Designing an antibody against ribosomal protein bS20

The target is small ribosomal subunit protein bS20 from Chloroflexota: MPRIKLANKIARATERRRLRNSTTKSRMKTAIAKVGKLIVAGNMELAEKETVKAISYIDKAVSAGVIHRNKGARLNSQLTRQLNQAMSKEKGG

The starting antibody Fv, with its heavy chain (HC) and light chain (LC) each numbered sequentially, is: VH: EVQLVESGGGVVQPGRSLRLSCAASGFTFSKSYMHWVRQAPGRGLEWVAVISDDGSETHYVDSVKGRFTISRDNSKNTLYLQMNSLRAEDTAVYFCASSRGSPRRPPRYWGQGTLVTVSS VL: DIQMTQSPSSLSASVGDRVTITCRASQSIDFYLNWYQQKPGKAPNLLIFAIKIPYSGVPSRFSGSGSGTEFTLTISSLQPEDFAAYYCLQTYSSPSTFGQGTRLEIK

The two are predicted to dock like this:
């Protein structure tokens, strides 16, 4: 493959990867933020559902190499601790 | 500290009745869904009944419908299970358990259980 | 009623092993799948709720996965205190139903 054609193929692949990574990161951040909003609103059932979704997006970001495995574990731990603490502070339950 | 303490278990003959109580403390009982879960000796867990926080909604496993009645007194922070027409297959440790928000949340607080033995 | 089928019914393993327990629902239960641990003579303890959310204080070696009708509990590196019975519970519809349990024993 001529050097120019190889360079163009690499540039297109790099741009597609950047777009996928940006979308993956954005979905993860959006889901994490929504959990926080639902907790503040006191809607714990929806917060639980959104937490499941957020964990899935964090795990997907790790497997796609968008974030490091250790960051993914830290985000999952922080998120589940946040939900559990909010549920504990629901006096009576 | 959350506590759930069951009482009222014992040995009774088939066809007799027994009333279990569960005294609750350390959480807002009146905002909690309350459950009875039983476990026959050497067997698995079986969900028995649930009552909503205000007592307006109850559900039972089919094997106890018409014989068992779940109730609560929010002024005494106490859950009850009235067990009529007891059968040998009702022999179990009966656990009191608490969840909040909906019947779809799993119980997170549990008592230690009280043994009911139904035998001749 | 929704039937919950656990497998295996019993399992022998050594400390440090990776263990997987499977629970299957007779119909879709959305995310309303929960896992309990029970030691002999004690009440059940909630481990995981909503498929994969660990309850407060649950060690990180416990993880949940699955969707729809098939769910798994994984213990990544078995510890001596993990030898217990494990139950899944669906809370999607009344009556709530437990799986028949899995007894995890030391090899």
């Amino acid at each position: 493959m001529p050097r120019i054609k190889l360079a163009n193929k690499i540039a297109r692949a790099t741009e597609r990867r950047r777009l996928r990574n940006s979308t993956t990161k954005s979905r993860m951040k959006t889901a994490i933020a929504k959990v926080g909003k639902l907790i503040v609103a006191g809607n714990m059932e929806l917060a639980e559902k959104e937490t499941v979704k957020a964990i899935s997006y964090i795990d997907k970001a790790v497997s796609a190499g968008v974030i490091h495995r250790n960051k993914g574990a830290r985000l999952n731990s922080q998120l589940t601790r946040q939900l559990n603490q909010a549920m504990s502070k629901e006096k009576g339950g | 500290e959350v506590q759930l303490v069951e009482s009222g278990g014992g040995v009774v003959q088939p066809g007799r009745s027994l009333r279990l109580s569960c005294a609750a403390s350390g959480f807002t009982f009146s905002k909690s869904y309350m459950h009875w879960v039983r476990q026959a000796p050497g067997r698995g867990l079986e969900w028995v009944a649930v009552i909503s926080d205000d007592g307006s909604e109850t559900h039972y496993v089919d094997s106890v419908k018409g014989r068992f009645t779940i109730s609560r007194d929010n002024s005494k922070n106490t859950l009850y299970l009235q067990m009529n027409s007891l059968r040998a297959e009702d022999t179990a440790v009966y656990f009191c358990a608490s969840s909040r928000g909906s019947p779809r949340r799993p119980p997170r607080y549990w008592g230690q259980g009280t043994l009911v033995t139904v035998s001749s | 009623d929704i039937q919950m089928t656990q497998s295996p019914s019993s399992l022998s393993a050594s400390v440090g092993d990776r263990v997987t327990i499977t629970c299957r629902a007779s119909q879709s239960i959305d995310f309303y799948l929960n896992w309990y641990q029970q030691k002999p003579g004690k009440a059940p303890n909630l481990l995981i709720f909503a498929i994969k959310i660990p309850y407060s204080g649950v060690p990180s070696r416990f993880s949940g996965s699955g969707s729809g009708t098939e769910f798994t509990l994984t213990i990544s590196s078995l510890q001596p205190e993990d030898f217990a019975a494990y139950y899944c519970l669906q809370t999607y519809s009344s009556p709530s139903t437990f799986g028949q349990g899995t007894r995890l024993e030391i090899k």

All structures and binding effects here are model predictions, not experimental findings.

Would mutating HC Arg108 to Glu strengthen the antibody's grip on the target? No, predicted binding stays roughly where it was, so the starting design remains the template, the best so far. This CDR-H3 arginine hydrogen bonds to the backbone of target Met87, whereas glutamate makes no lasting contact. HC Arg100 shifts from target Glu90 to pack on Met87, perhaps compensating.

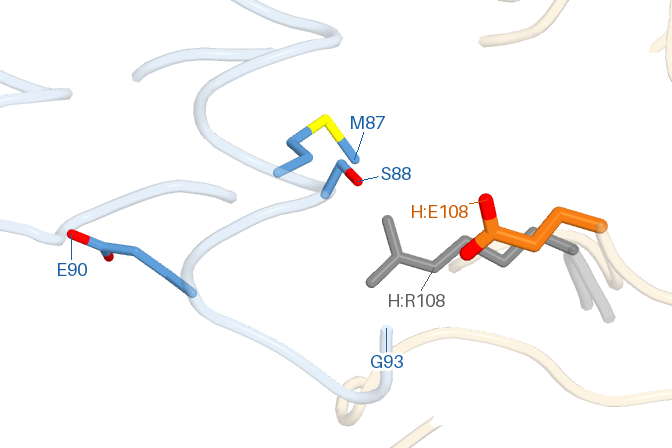
HC Arg108 to Glu near target Met87 and Glu90, with the old side chain gray, the new one orange and target residues blue. Here and below, any dashes link polar atoms that lie close in one sampled model; some don't hold up in repeat predictions, and the text doesn't count them.

Would HC Thr28 to Trp help or hurt the interaction? Neither, really, the model suggests. In CDR-H1, threonine hydrogen bonds to the backbone of target Lys91 and Gly92 and rests against Gly92. Tryptophan only grazes target Gly93, so those bonds to the target's tail seem dispensable.

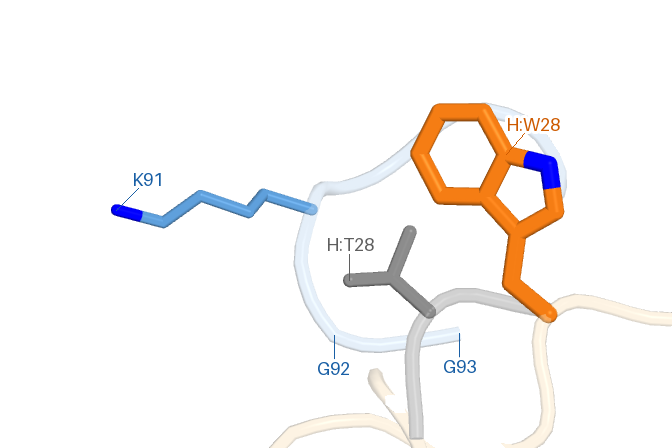
HC Thr28 to Trp beside target Lys91, Gly92 and Gly93.

Is binding tighter or looser after HC Arg108 to Tyr? Neither, by prediction. Tyrosine trades the backbone bond to target Met87 for packing on that residue and a hydrogen bond to target Glu90. HC Phe27, Thr28 and Arg100 also gain contacts with the tail, without evident benefit.

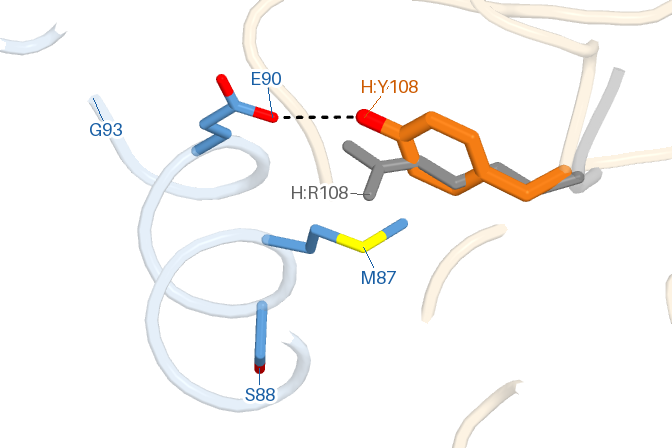
HC Arg108 to Tyr near target Met87 and Glu90.

What is expected of HC Arg108 to Val together with LC Phe31 to Asp? Binding is likely comparable to the template's. Valine loses hold of target Met87. In CDR-L1, aspartate replaces packing on target Lys49 with a salt bridge, but sits near the like charge of target Glu48, which loses its salt bridge to HC Arg105. Gains and losses may cancel.

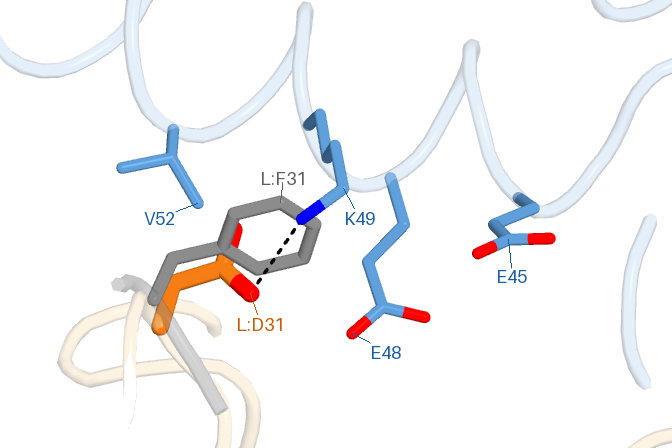
LC Phe31 to Asp among target Glu45, Glu48, Lys49 and Val52.

Would LC Tyr32 to Ala with LC Tyr55 to Phe strengthen the grip? No, computed binding stays about level. Alanine gives up tyrosine's hydrogen bond to target Glu45, which therefore looks nonessential. At LC position 55, in CDR-L2, either ring merely brushes target Asn84.

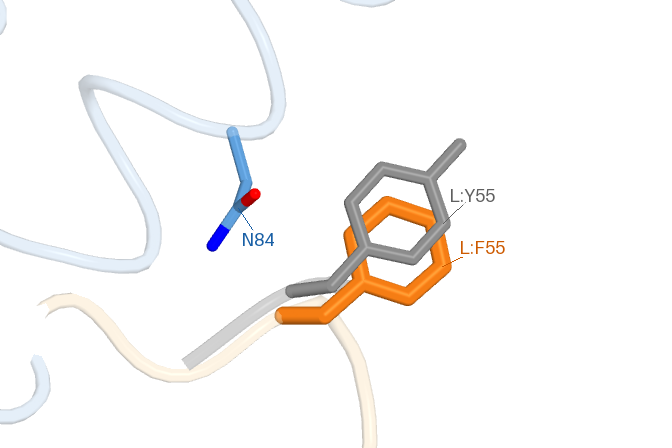
LC Tyr55 to Phe beside target Asn84.

Would LC Ile53 to Arg with LC Tyr55 to Trp help or hurt? Hurt, and badly, the model predicts. The CDR-L2 isoleucine nestles against target Thr51, Val52, Thr80 and Leu83, while the variant cannot be placed reliably. Forcing a long, charged side chain into that largely nonpolar patch is a plausible cause, though the bulkier tryptophan may contribute.

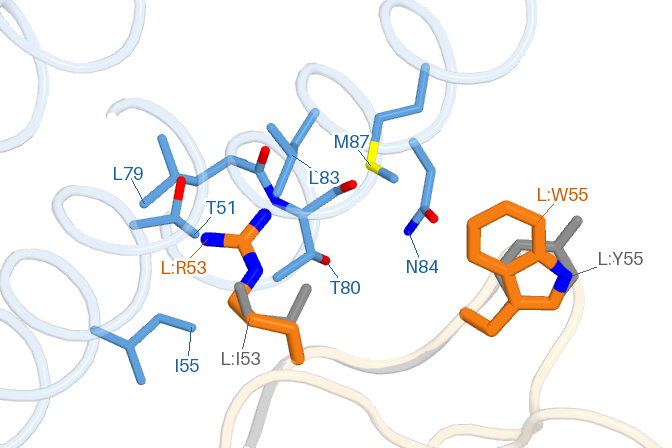
LC Ile53 to Arg and Tyr55 to Trp, laid onto the earlier design's pose, near target Thr51, Thr80, Leu83 and Asn84.

Tighter or looser after HC Phe27 to Tyr and HC Thr28 to Arg? Neither is predicted, so the template is still the starting design. Neither ring at HC position 27 keeps a steady contact, and arginine drops threonine's backbone bonds, only skimming target Lys91. Again those bonds appear to matter little.

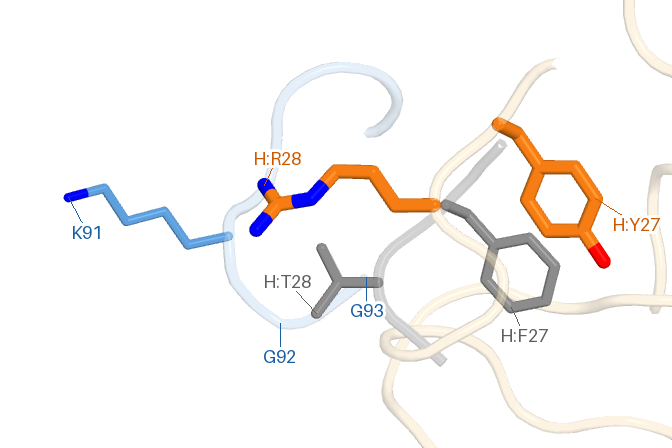
HC Phe27 to Tyr and Thr28 to Arg near target Lys91, Gly92 and Gly93.

How should HC Lys31 to Ser with LC Tyr32 to His compare with the template? Binding is likely improved, and this pair becomes the new template. Serine lightly touches target Lys91 and Gly92, where lysine brushed Lys91. Histidine keeps faint contact with target Glu45 in place of a hydrogen bond, and LC Phe49 gains packing on target Asn84. Removing a positive charge near Lys91 may help, but this round cannot separate the two mutations.

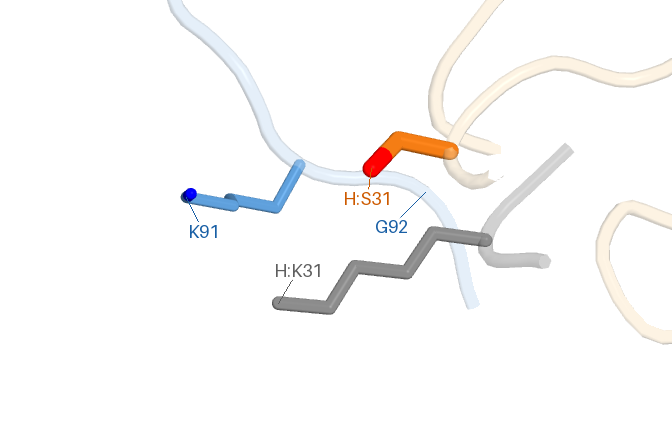
HC Lys31 to Ser beside target Lys91 and Gly92.

Would HC Ser31 to Gly plus LC Phe31 to Asp strengthen the grip? No, the predicted grip is far weaker. Glycine forms a backbone hydrogen bond with target Gly92, and aspartate again pairs with target Lys49, but the ring's packing on target Glu48 and Lys49 disappears. Since this aspartate was tolerated earlier, the cost may come from glycine's flexibility, the changed template or the combination.

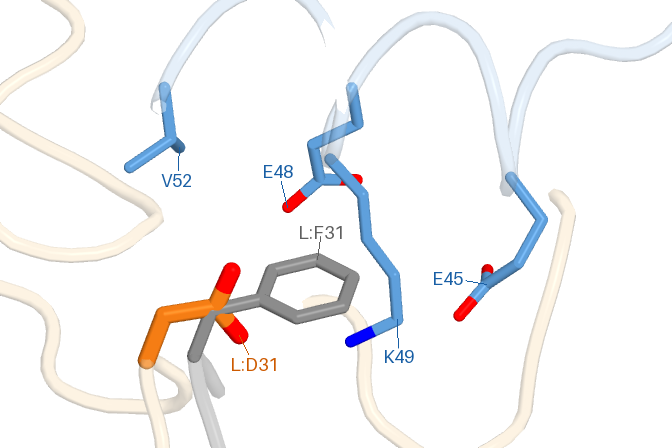
LC Phe31 to Asp near target Glu48 and Lys49.

Would HC Ser31 to Asn with LC Lys52 to Glu help or hurt? They are expected to hurt greatly. Serine only skims the tail, but the CDR-L2 lysine lies against target Val52 and Ile55 and hydrogen bonds to target Ser56. The variant has no dependable modelled pose. The shorter, oppositely charged glutamate is the likelier culprit, though it is not tested alone.

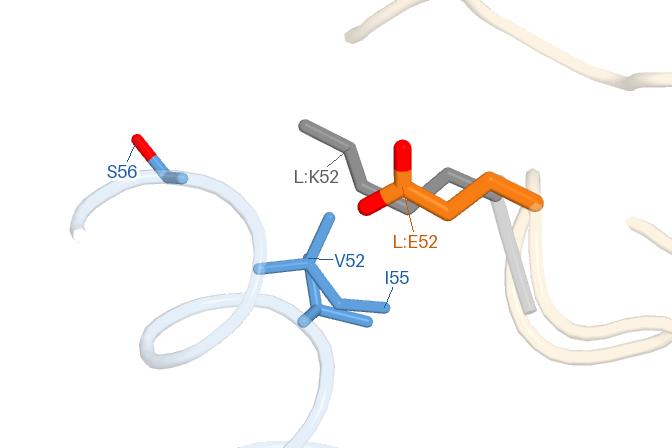
LC Lys52 to Glu near target Val52, Ile55 and Ser56.

Tighter or looser after HC Pro107 to Phe? Tighter, in the model, and the mutation joins the template. Neither residue steadily touches the target, so the effect is presumably indirect, perhaps through a reshaped CDR-H3. New hydrogen bonds link HC Ser102 to target Glu45, HC Arg108 to target Met87 and LC Ser56 to target Asn84, while some other contacts lapse.

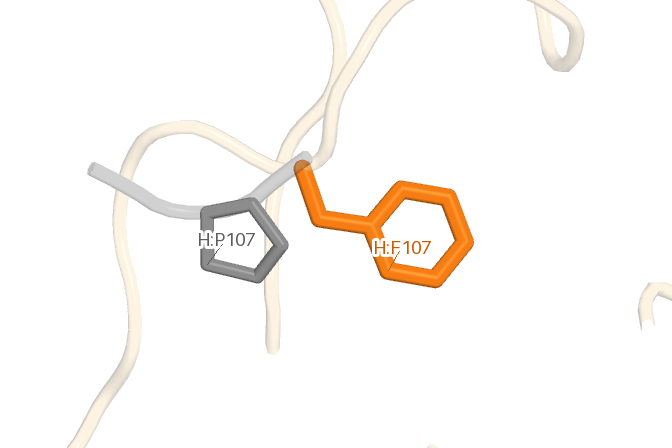
HC Pro107 to Phe, with no target residue close enough to be drawn.

What is the outlook for HC Asp53 to Ser combined with HC Arg108 to Glu? Binding is likely improved over the template, and both mutations are carried forward. HC position 53, in CDR-H2, makes no stable contact either way. Glutamate largely releases target Met87, and HC Arg100 takes over both the packing and the backbone bond, while HC Ser31 settles against target Lys91. Glutamate alone changed little in the first round, so the gain may depend on the serine or the newer template.

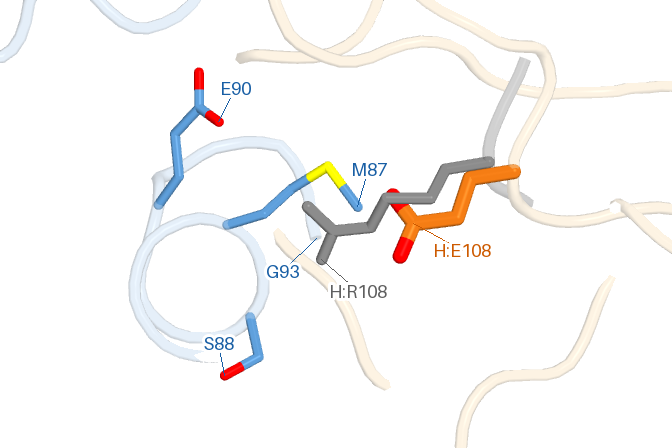
HC Arg108 to Glu near target Met87, Ser88 and Glu90.

Would HC Glu108 to Phe strengthen the grip? No, it weakens the predicted grip. The ring packs on target Met87, which glutamate hardly reaches, and HC Arg100 gains a salt bridge to target Glu90. However, HC Phe27, Ser31 and Ser32 lose contacts with the tail, suggesting that local gains here come at CDR-H1's expense.

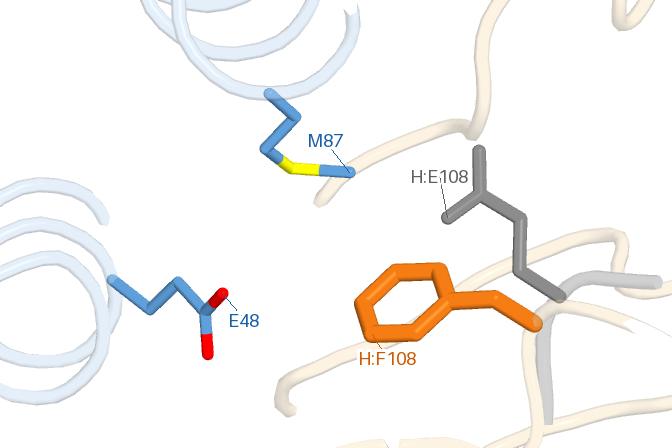
HC Glu108 to Phe near target Glu48 and Met87.

Would HC Arg105 to Ser with LC Pro54 to Leu help or hurt? Hurt, by a wide predicted margin. The CDR-H3 arginine packs on target Glu45 and Glu48 and forms salt bridges with Glu48 and target Glu90, all of which short, neutral serine forfeits. Leucine keeps proline's backbone bond to target Asn84 but loses the packing on target Thr80. Either loss could matter.

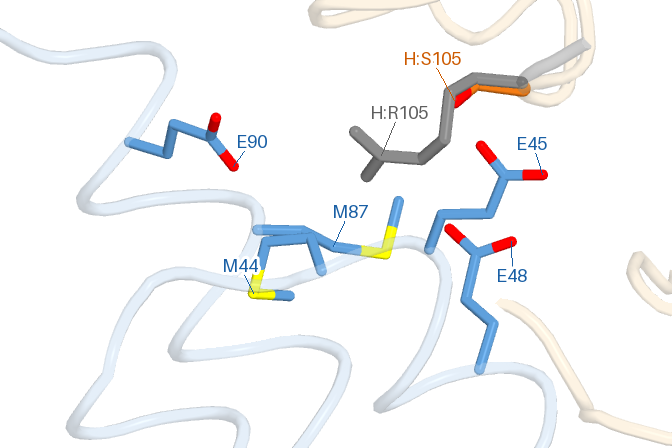
HC Arg105 to Ser near target Glu45, Glu48 and Glu90.

Tighter or looser after HC Ser31 to Asn? Neither, really, by prediction, so serine stays. Asparagine packs on target Gly92 as well as Lys91, while HC Arg100 and Arg105 each lose some packing. Its tolerance here supports blaming LC Lys52 to Glu for the earlier paired setback, although the template has since changed.

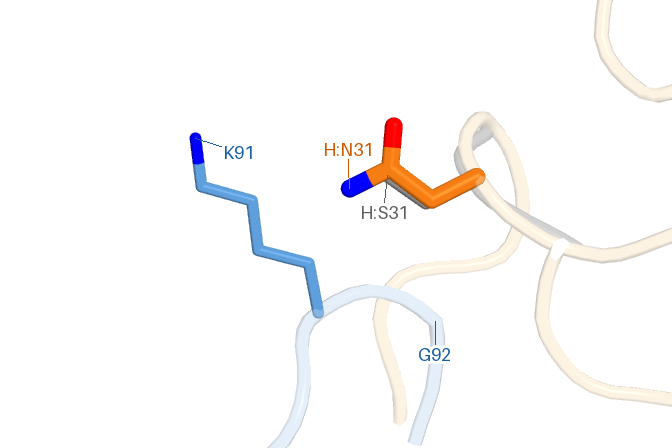
HC Ser31 to Asn beside target Lys91 and Gly92.

The best design overall carries HC Lys31 to Ser, Asp53 to Ser, Pro107 to Phe and Arg108 to Glu, plus LC Tyr32 to His. It is predicted to bind far better than the start, with a confidently modelled interface.

Its sequence is: VH: EVQLVESGGGVVQPGRSLRLSCAASGFTFSSSYMHWVRQAPGRGLEWVAVISSDGSETHYVDSVKGRFTISRDNSKNTLYLQMNSLRAEDTAVYFCASSRGSPRRPFEYWGQGTLVTVSS VL: DIQMTQSPSSLSASVGDRVTITCRASQSIDFHLNWYQQKPGKAPNLLIFAIKIPYSGVPSRFSGSGSGTEFTLTISSLQPEDFAAYYCLQTYSSPSTFGQGTRLEIK

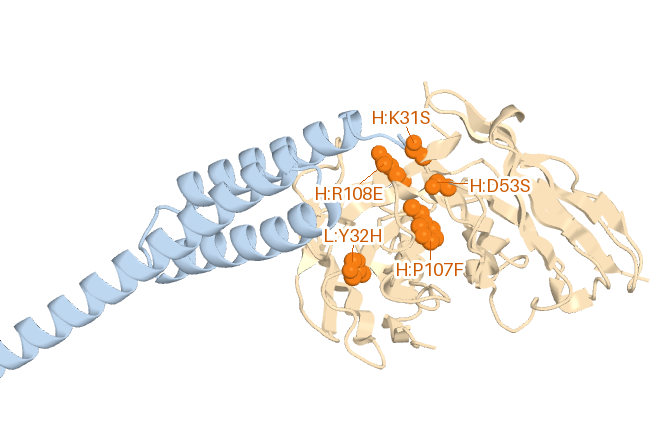
The whole final complex, with the target pale blue, the antibody pale orange and side chains that differ from the start as orange spheres.

What does this target want from a binder? The predictions favor close, nonpolar packing on its helices: LC Ile53 against target Thr51, Val52, Thr80 and Leu83, LC Pro54 against Thr80, and the framework ring of LC Phe49 against Leu83 and target Met87. Alongside, they favor the long lysine at LC position 52, reaching target Ser56, and arginine at HC position 105, bridging target Glu48 and Glu90. LC Phe31 covers target Glu45, Glu48 and Lys49, while HC Arg100 holds Met87 and the tail.

At the edges, the favored design has a small polar residue at HC position 31, histidine at LC position 32, and HC Ser53, Phe107 and Glu108, with only the phenylalanine shown to improve predicted binding alone. Extra contacts with the tail bring no dependable reward.

The predictions argue against phenylalanine at HC position 108 in this design. They also discourage a charge at LC position 53, an acid at LC position 52, shortening HC Arg105 while replacing LC Pro54, and combining HC Gly31 with LC Asp31, though each of these warnings rests on paired mutations.